# A nanobody against proteasome assembly chaperone 4

The surface we are looking at belongs to proteasome assembly chaperone 4 from Anoplura, the sucking lice. It is a patch of aromatic and aliphatic side chains, many of them on strands, bordered by loops with polar and charged groups. Our binder, a 121-residue nanobody, covers it with all three CDRs and a little framework.

The target sequence: MDFNKEEIKINPSTIGVYTFTTNVAERQIKFEVLKFKDSIFVWIGEKHMRVFNDLSLSTLFPKTMEPIGTKIMGDQTNLTSSNIANKLSKKLSKPVYVSFNLVDDRLTVAVVNSKLAEEIKNNPQFF

The starting nanobody: QVQLVESGGGLVQAGDSLRLSCAASGLTLPAILMGWFRQAPGREREFVASISAEGGASYGTDSVKGRFAISRDNAKNTMYLQMNSLKPEDTAVYYCAALGVNSSGNLRFYWGQGTQVTVSS

Predicted structure:
């Protein structure tokens, strides 16, 4: 996201912004993590692409801490962003929005999940 | 308190154009994502179009993509949907939605109350 005026872009001083990449074969995958007071938003897509084709939200049941994912936007038959959001919400104990903007396949999703887990372990302050 | 207010709906003839607006208030920053959804009687709510704060637009179906154009004015936290070549099957209640940060610093997804669009043949 690109916020360089008081009216167009998200101001980094009011939220945490963390960006990282990984590779799947010859494709470079970009992650943008926006940390808010009680939740995070994660955008996942190919580097240099600026698309929002998909959005899911996961929250936790208060007593069981089991995640419940809801597809807000995108292909209702594609559960990838909801599944990622559920895993992150459970791991971080907070609501998580996920926008997944890749042609998904089993390898790509596995790499995405692995990279997120690695980054949460190594850089938890951004989550 | 966050509010999304739609305007610009109405009754038009097939082939006409219509421009919807959605003004967001109560957000501390421009919305991360704004979008339009629609719901015809007896049908599930469906995604029409969305636009990021950076201007990246997405559309729900090919028939919408060629006829509708989404835009936004981040300074006013307002989004627009230009609907051209309207068809009777575009008849629905159109809802504005936004992913944004409220005055408490919390990210939430918000819905408007909807505006009726009716296209007669």
């Amino acid at each position: 996201m690109d916020f360089n005026k008081e009216e167009i872009k998200i101001n980094p001083s009011t939220i945490g912004v963390y960006t990282f990449t990984t590779n799947v074969a010859e494709r470079q995958i970009k992650f943008e993590v926006l940390k808010f007071k009680d939740s995070i938003f994660v955008w996942i897509g190919e580097k240099h692409m600026r698309v929002f084709n998909d959005l899911s939200l996961s929250t936790l049941f208060p007593k069981t801490m089991e995640p419940i994912g809801t597809k807000i936007m995108g292909d209702q038959t594609n559960l990838t962003s909801s599944n990622i959001a559920n895993k992150l919400s459970k791991k971080l104990s907070k609501p998580v929005y996920v926008s997944f903007n890749l042609v998904d396949d089993r390898l790509t999703v596995a790499v995405v999940n692995s990279k997120l887990a690695e980054e949460i372990k190594n850089n938890p302050q951004f989550f | 308190q966050v509010q999304l207010v739609e305007s610009g709906g109405g009754l038009v003839q097939a082939g006409d154009s219509l421009r919807l607006s959605c003004a967001a208030s109560g957000l501390t920053l421009p919305a991360i994502l704004m979008g339009w959804f629609r719901q015809a009687p007896g049908r599930e709510r469906e995604f029409v179009a969305s636009i990021s704060a950076e201007g990246g637009a997405s559309y729900g179906t090919d028939s919408v993509k060629g006829r509708f154009a989404i835009s936004r004015d981040n300074a006013k936290n307002t989004m627009y949907l230009q609907m051209n070549s309207l068809k009777p099957e575009d008849t629905a209640v159109y809802y504005c939605a936004a992913l944004g940060v409220n005055s408490s610093g919390n990210l939430r997804f918000y819905w408007g109350q909807g505006t009726q669009v009716t296209v007669s043949s």

Numbering is sequential along each chain and follows no antibody scheme. Every structure and every change in binding here is a prediction, and none has been measured. Each trial makes substitutions in the nanobody and is compared with the best design so far, which we call the reference.

## CDR1 and the hydrophobic patch

Trial 1 is I32L, in CDR1, and it ranks about the same as the start. Isoleucine lies against the target's M1, F36 and F41, while leucine keeps F36 and trades the others for I8 and L34. One set of hydrophobic neighbours seems as good as the other, and the start remains the reference.

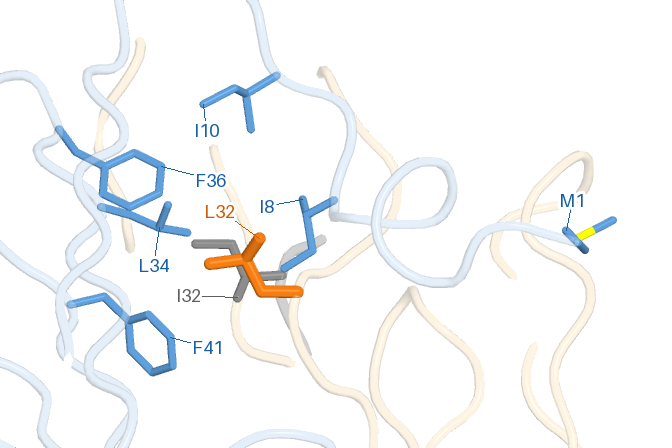
I32L near target M1, I8, L34, F36 and F41, with the old side chain gray, the new one orange and the target's residues blue. Only one of the repeated predictions is pictured each time, with dashes for its possible hydrogen bonds; only those that persist from model to model count as bonds in the text.

Trial 2 combines I32L with G56H in CDR2 and L99F and L107I in CDR3, and is expected to be a stronger binder. F99 keeps the leucine's contacts with target F41, L55 and Y97 and adds F52, plausibly because a ring spans more of this aromatic surface. Where glycine only grazed target R50, H56 rests against it and hydrogen bonds to its backbone.

L32 now meets target F41, and I107 retains F36 and Y97. The binder's N106 gains a hydrogen bond to the backbone of target D38, while its S58 loses one to that of F52. We cannot divide the credit from this trial, and all four substitutions enter the reference.

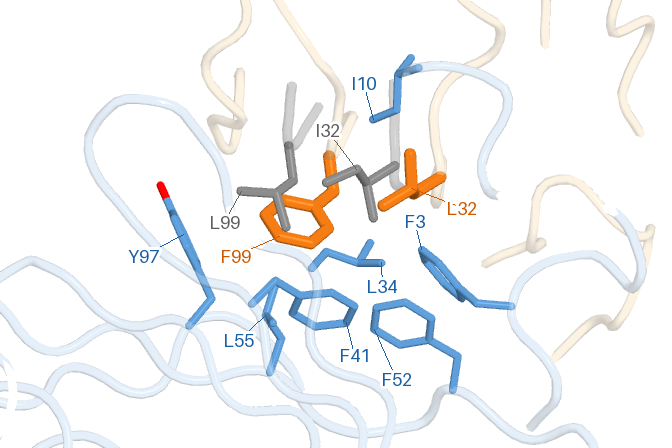
I32L and L99F among target F3, L34, F41, F52, L55 and Y97.

Trial 3, with L29Y, L32F, F99L and R108P, ranks far worse. The complex cannot be placed reliably, so we have only the old contacts to reason from. Larger rings arrive at positions facing target I10 and F41, the ring at 99 goes, and proline cannot make the salt bridge from R108 to target D38. Any of these could contribute.

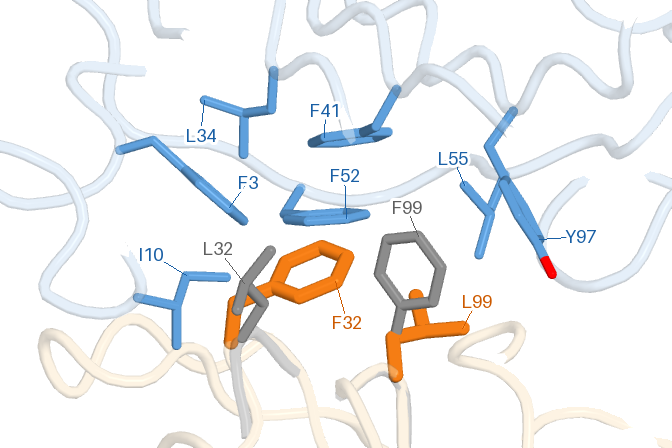
L32F and F99L laid onto the reference pose, near target F3, F41, F52 and Y97.

Trial 4 makes the single CDR1 substitution L29M, which ranks better and joins the reference. Leucine sits against target I10, whereas methionine in this model merely brushes I15. The contacts do not explain the gain.

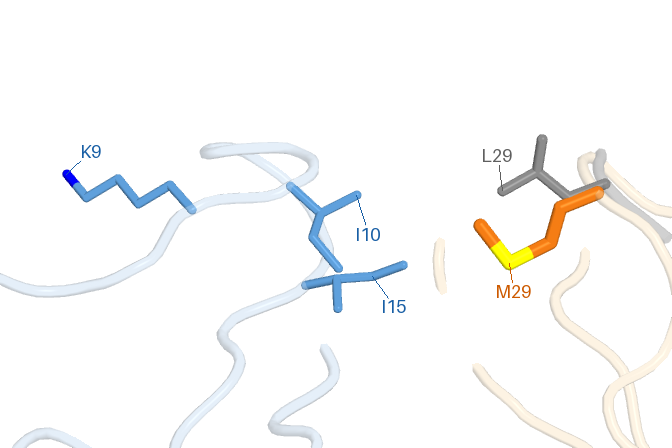
L29M beside target K9, I10 and I15.

## CDR3 and the target's loops

In trial 5, L33I in CDR1 and I107N in CDR3 give what is expected to be a far weaker binder, with no dependable model of the complex. In the reference, L33 touches target F52 and M73, and I107 touches F36 and Y97. A polar amide may be a poor partner for those last two rings, but the pair leaves the blame unassigned.

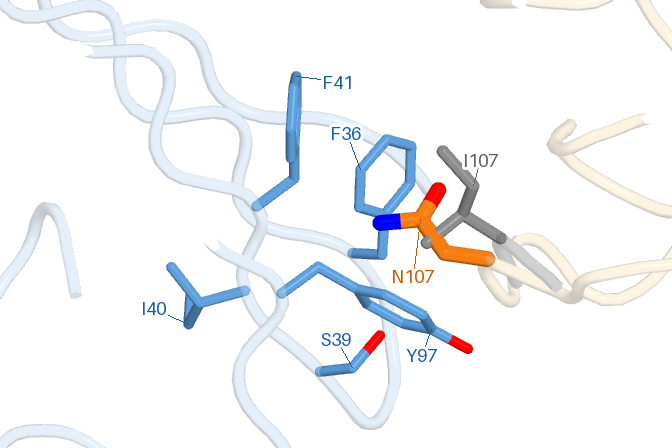
I107N laid onto the reference pose, near target F36, F41 and Y97.

Trial 6 changes CDR3 with V101M, N106W, I107W and R108K, and it ranks far worse. Again the binding mode is uncertain. V101 and I107 both lean on target F36, and larger side chains might crowd it. Tryptophan at 106 also replaces a small polar residue that hydrogen bonds to the target's D38 backbone, while lysine could in principle keep the salt bridge to D38.

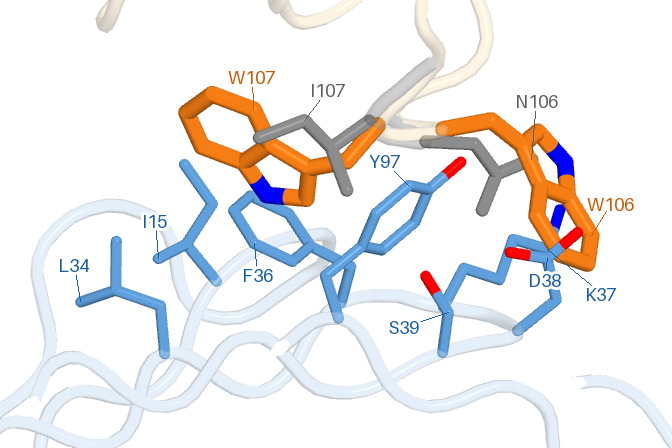
I107W and N106W laid onto the reference pose, near target F36, K37, D38 and Y97.

Trial 7 brings together S52E, F99L, V101R and I107V, and the prediction is a far weaker binder whose position is unresolved. Charges replace the binder's S52, which touches target F52, and V101, which touches target F36. Burying a charge against a ring can be costly, and the side chains at 99 and 107 shrink as well, so no single cause stands out.

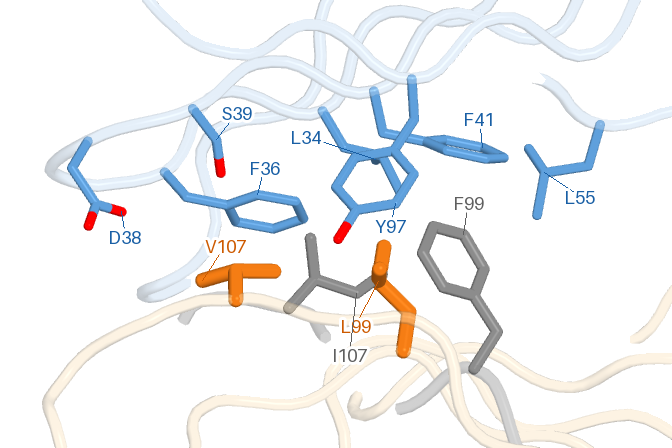
F99L and I107V near target F36, F41, L55 and Y97.

Trial 8 pairs G105E with F109V, both in CDR3, and ranks far better. Glycine only skims target T14, F36 and K37, but glutamate lies against T14 and hydrogen bonds to it. Valine at 109 keeps target I72 and gives up the phenylalanine's contact with L55.

Elsewhere, the binder's L32, F47 and A53 pick up target F3, G74 and I8, respectively. The gain could come from the new hydrogen bond, from a smaller residue letting the nanobody settle differently, or from both. Both substitutions are carried into the reference.

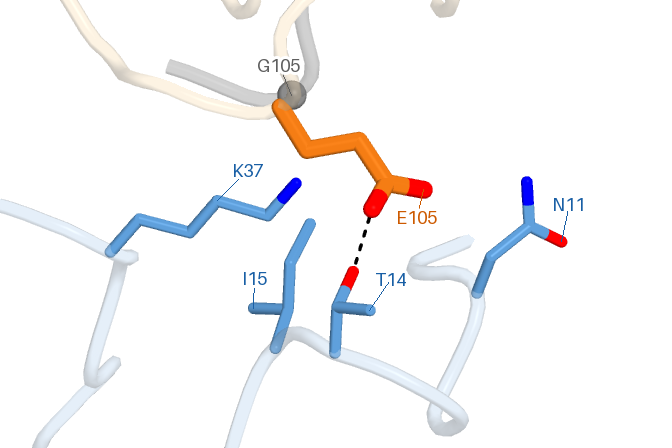
G105E beside target N11, T14, I15 and K37.

Trial 9 is the reversion I107L, and it is expected to be a far weaker binder. Locally, leucine looks fine: it keeps target F36 and Y97, adds F41, and makes a backbone hydrogen bond to Y97. But the binder's L32 loses target F41, and N106 loses its hydrogen bonds to the backbone of target K37 and D38. Isoleucine branches closer to the main chain, and that shape may hold CDR3 where its neighbours need it.

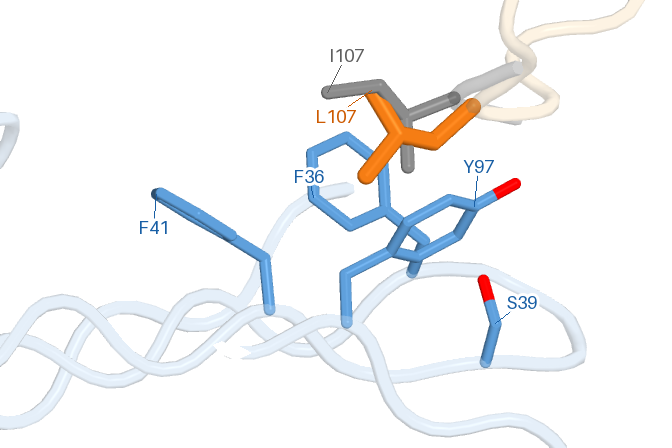
I107L among target F36, S39, F41 and Y97.

## Around the target's F52 and T14

With S50I in CDR2 and E105K in CDR3, trial 10 ranks far worse and yields no trustworthy arrangement of the two proteins. The binder's S50 lightly touches target F52 and M73, and there may be little room for isoleucine. Lysine reverses the charge at 105 and cannot accept a hydrogen bond from target T14. Either substitution might be responsible.

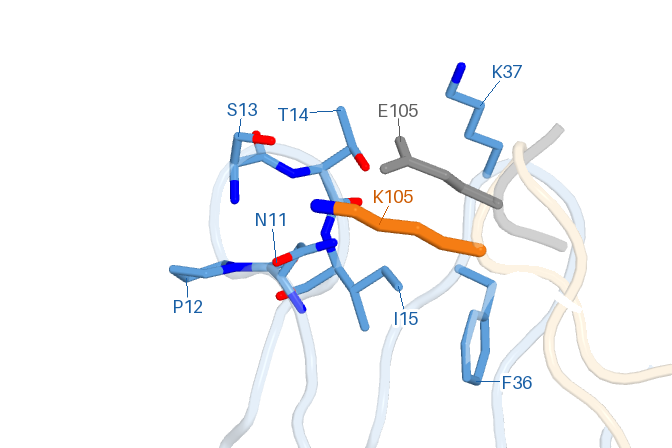
E105K laid onto the reference pose, near target N11, T14, I15 and K37.

Trial 11 takes L33I alone, and it ranks far worse. Isoleucine touches the same target residues as leucine, F52 and M73, yet the binder's L32 loses target F3, and its E54 loses M1 and I8. Moving the branch point probably shifts the surrounding loops. This substitution could also account for trial 5, so we cannot judge I107N from that result.

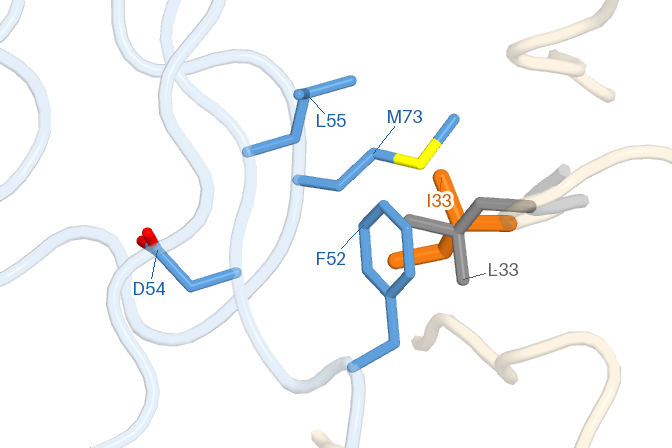
L33I beside target F52, L55 and M73.

Trial 12 introduces M34F, G35I, E54D and F99L, for what is expected to be a far weaker binder. The model cannot settle how it docks. The binder's M34 and G35 make only glancing contact with target M73, and added bulk could disturb the nanobody's own fold. Aspartate may be too short to keep E54's salt bridge to target R50 and its hydrogen bond to the D2 backbone. The ring at 99 is removed too, so the causes remain entangled.

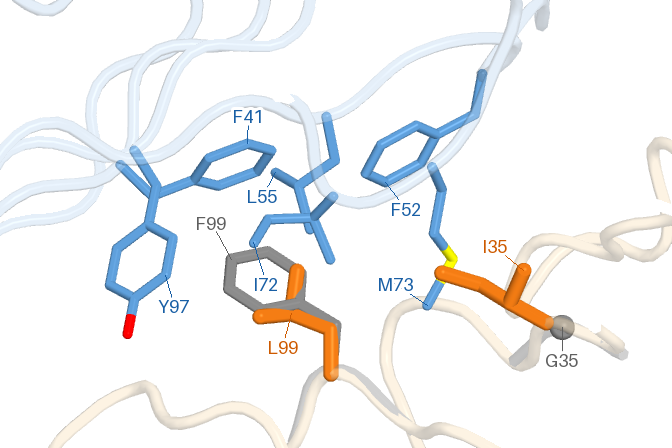
F99L and G35I laid onto the reference pose, near target F41, F52, M73 and Y97.

Trial 13 isolates F99L, which ranks far worse. Leucine still meets target F41, L55 and Y97 but no longer reaches F52. CDR1 loosens too: M29 loses the contact it has with target I10 in the current reference, and L32 loses F3 and F41. The ring appears to help seat the whole nanobody, and its removal may have contributed to trials 3, 7 and 12.

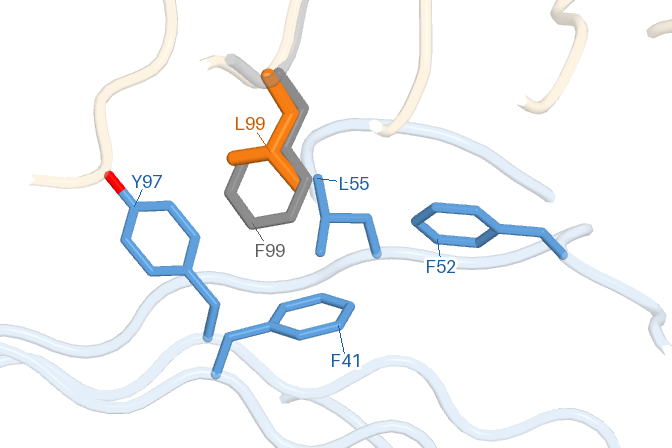
F99L among target F41, F52, L55 and Y97.

Trial 14 tries S52A, F99P, E105Y and I107V, and a far weaker binder is expected, with its orientation left in doubt. Proline removes the ring at 99 and constrains the CDR3 backbone, and tyrosine replaces the carboxylate beside target T14. Positions 52 and 107 each lose a little of the side chain facing the target's aromatics. We cannot separate these effects.

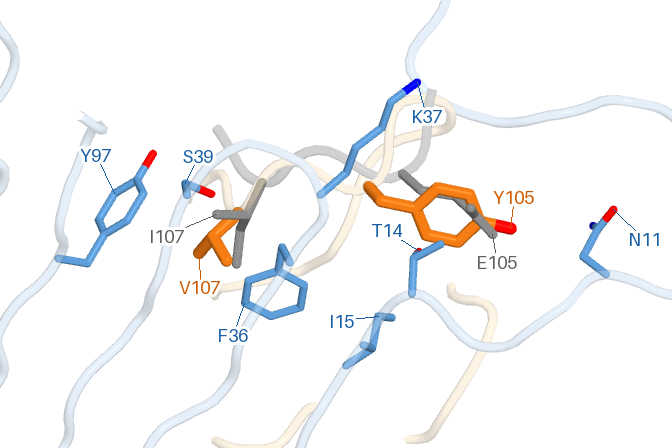
E105Y and I107V near target T14, I15, F36 and Y97.

Trial 15 combines H56V and E105H, and ranks far worse. H56 lies against target R50 and V51, whereas valine scarcely reaches R50. Histidine at 105 touches target T14 and I15 but lacks the glutamate's hydrogen bond. The binder's A53 and E54 also lose target I8. Both edges of the interface change, and either could explain the drop.

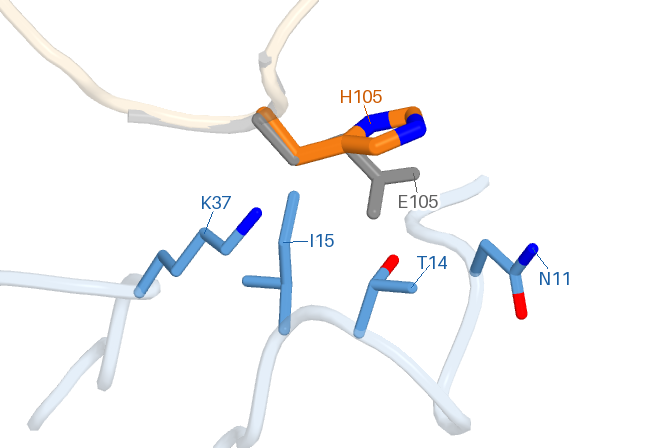
E105H beside target N11, T14, I15 and K37.

## The whole interface

The best design is the reference from trial 8, carrying L29M, I32L, G56H, L99F, G105E, L107I and F109V. It ranks far better than the start, and its interface is predicted with confidence.

Its sequence: QVQLVESGGGLVQAGDSLRLSCAASGLTMPALLMGWFRQAPGREREFVASISAEGHASYGTDSVKGRFAISRDNAKNTMYLQMNSLKPEDTAVYYCAAFGVNSSENIRVYWGQGTQVTVSS

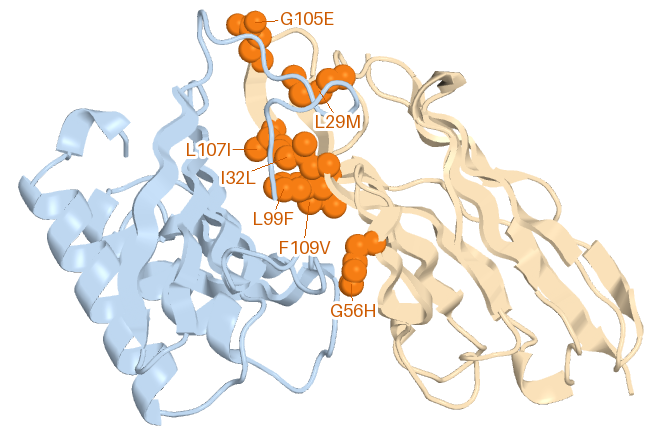
The final complex, with the target pale blue, the binder pale orange and side chains that differ from the start as orange spheres.

So what does this target want? The predictions favor a precisely shaped hydrophobic centre, and single substitutions give the clearest evidence. The binder does best with phenylalanine at 99 against target F41, F52, L55 and Y97, leucine at 33 against F52 and M73, and isoleucine at 107 against F36 and Y97. Methionine is preferred to leucine at 29, while position 32 accepted either leucine or isoleucine in the starting design.

Around that centre, the predictions favor histidine at 56 beside target R50, glutamate at 105 beside T14, and valine at 109 against I72, though each arrived with other substitutions. The best design also keeps the salt bridges from its E54 to target R50 and from its R108 to D38, along with N106's hydrogen bonds to the target backbone.

The models argue against replacing the ring at 99 with leucine and, less firmly, against adding bulk or charge beside the target's aromatics. They also warn against treating leucine and isoleucine as interchangeable at 33 and 107, where a swap can preserve the local contacts while costing others across the interface.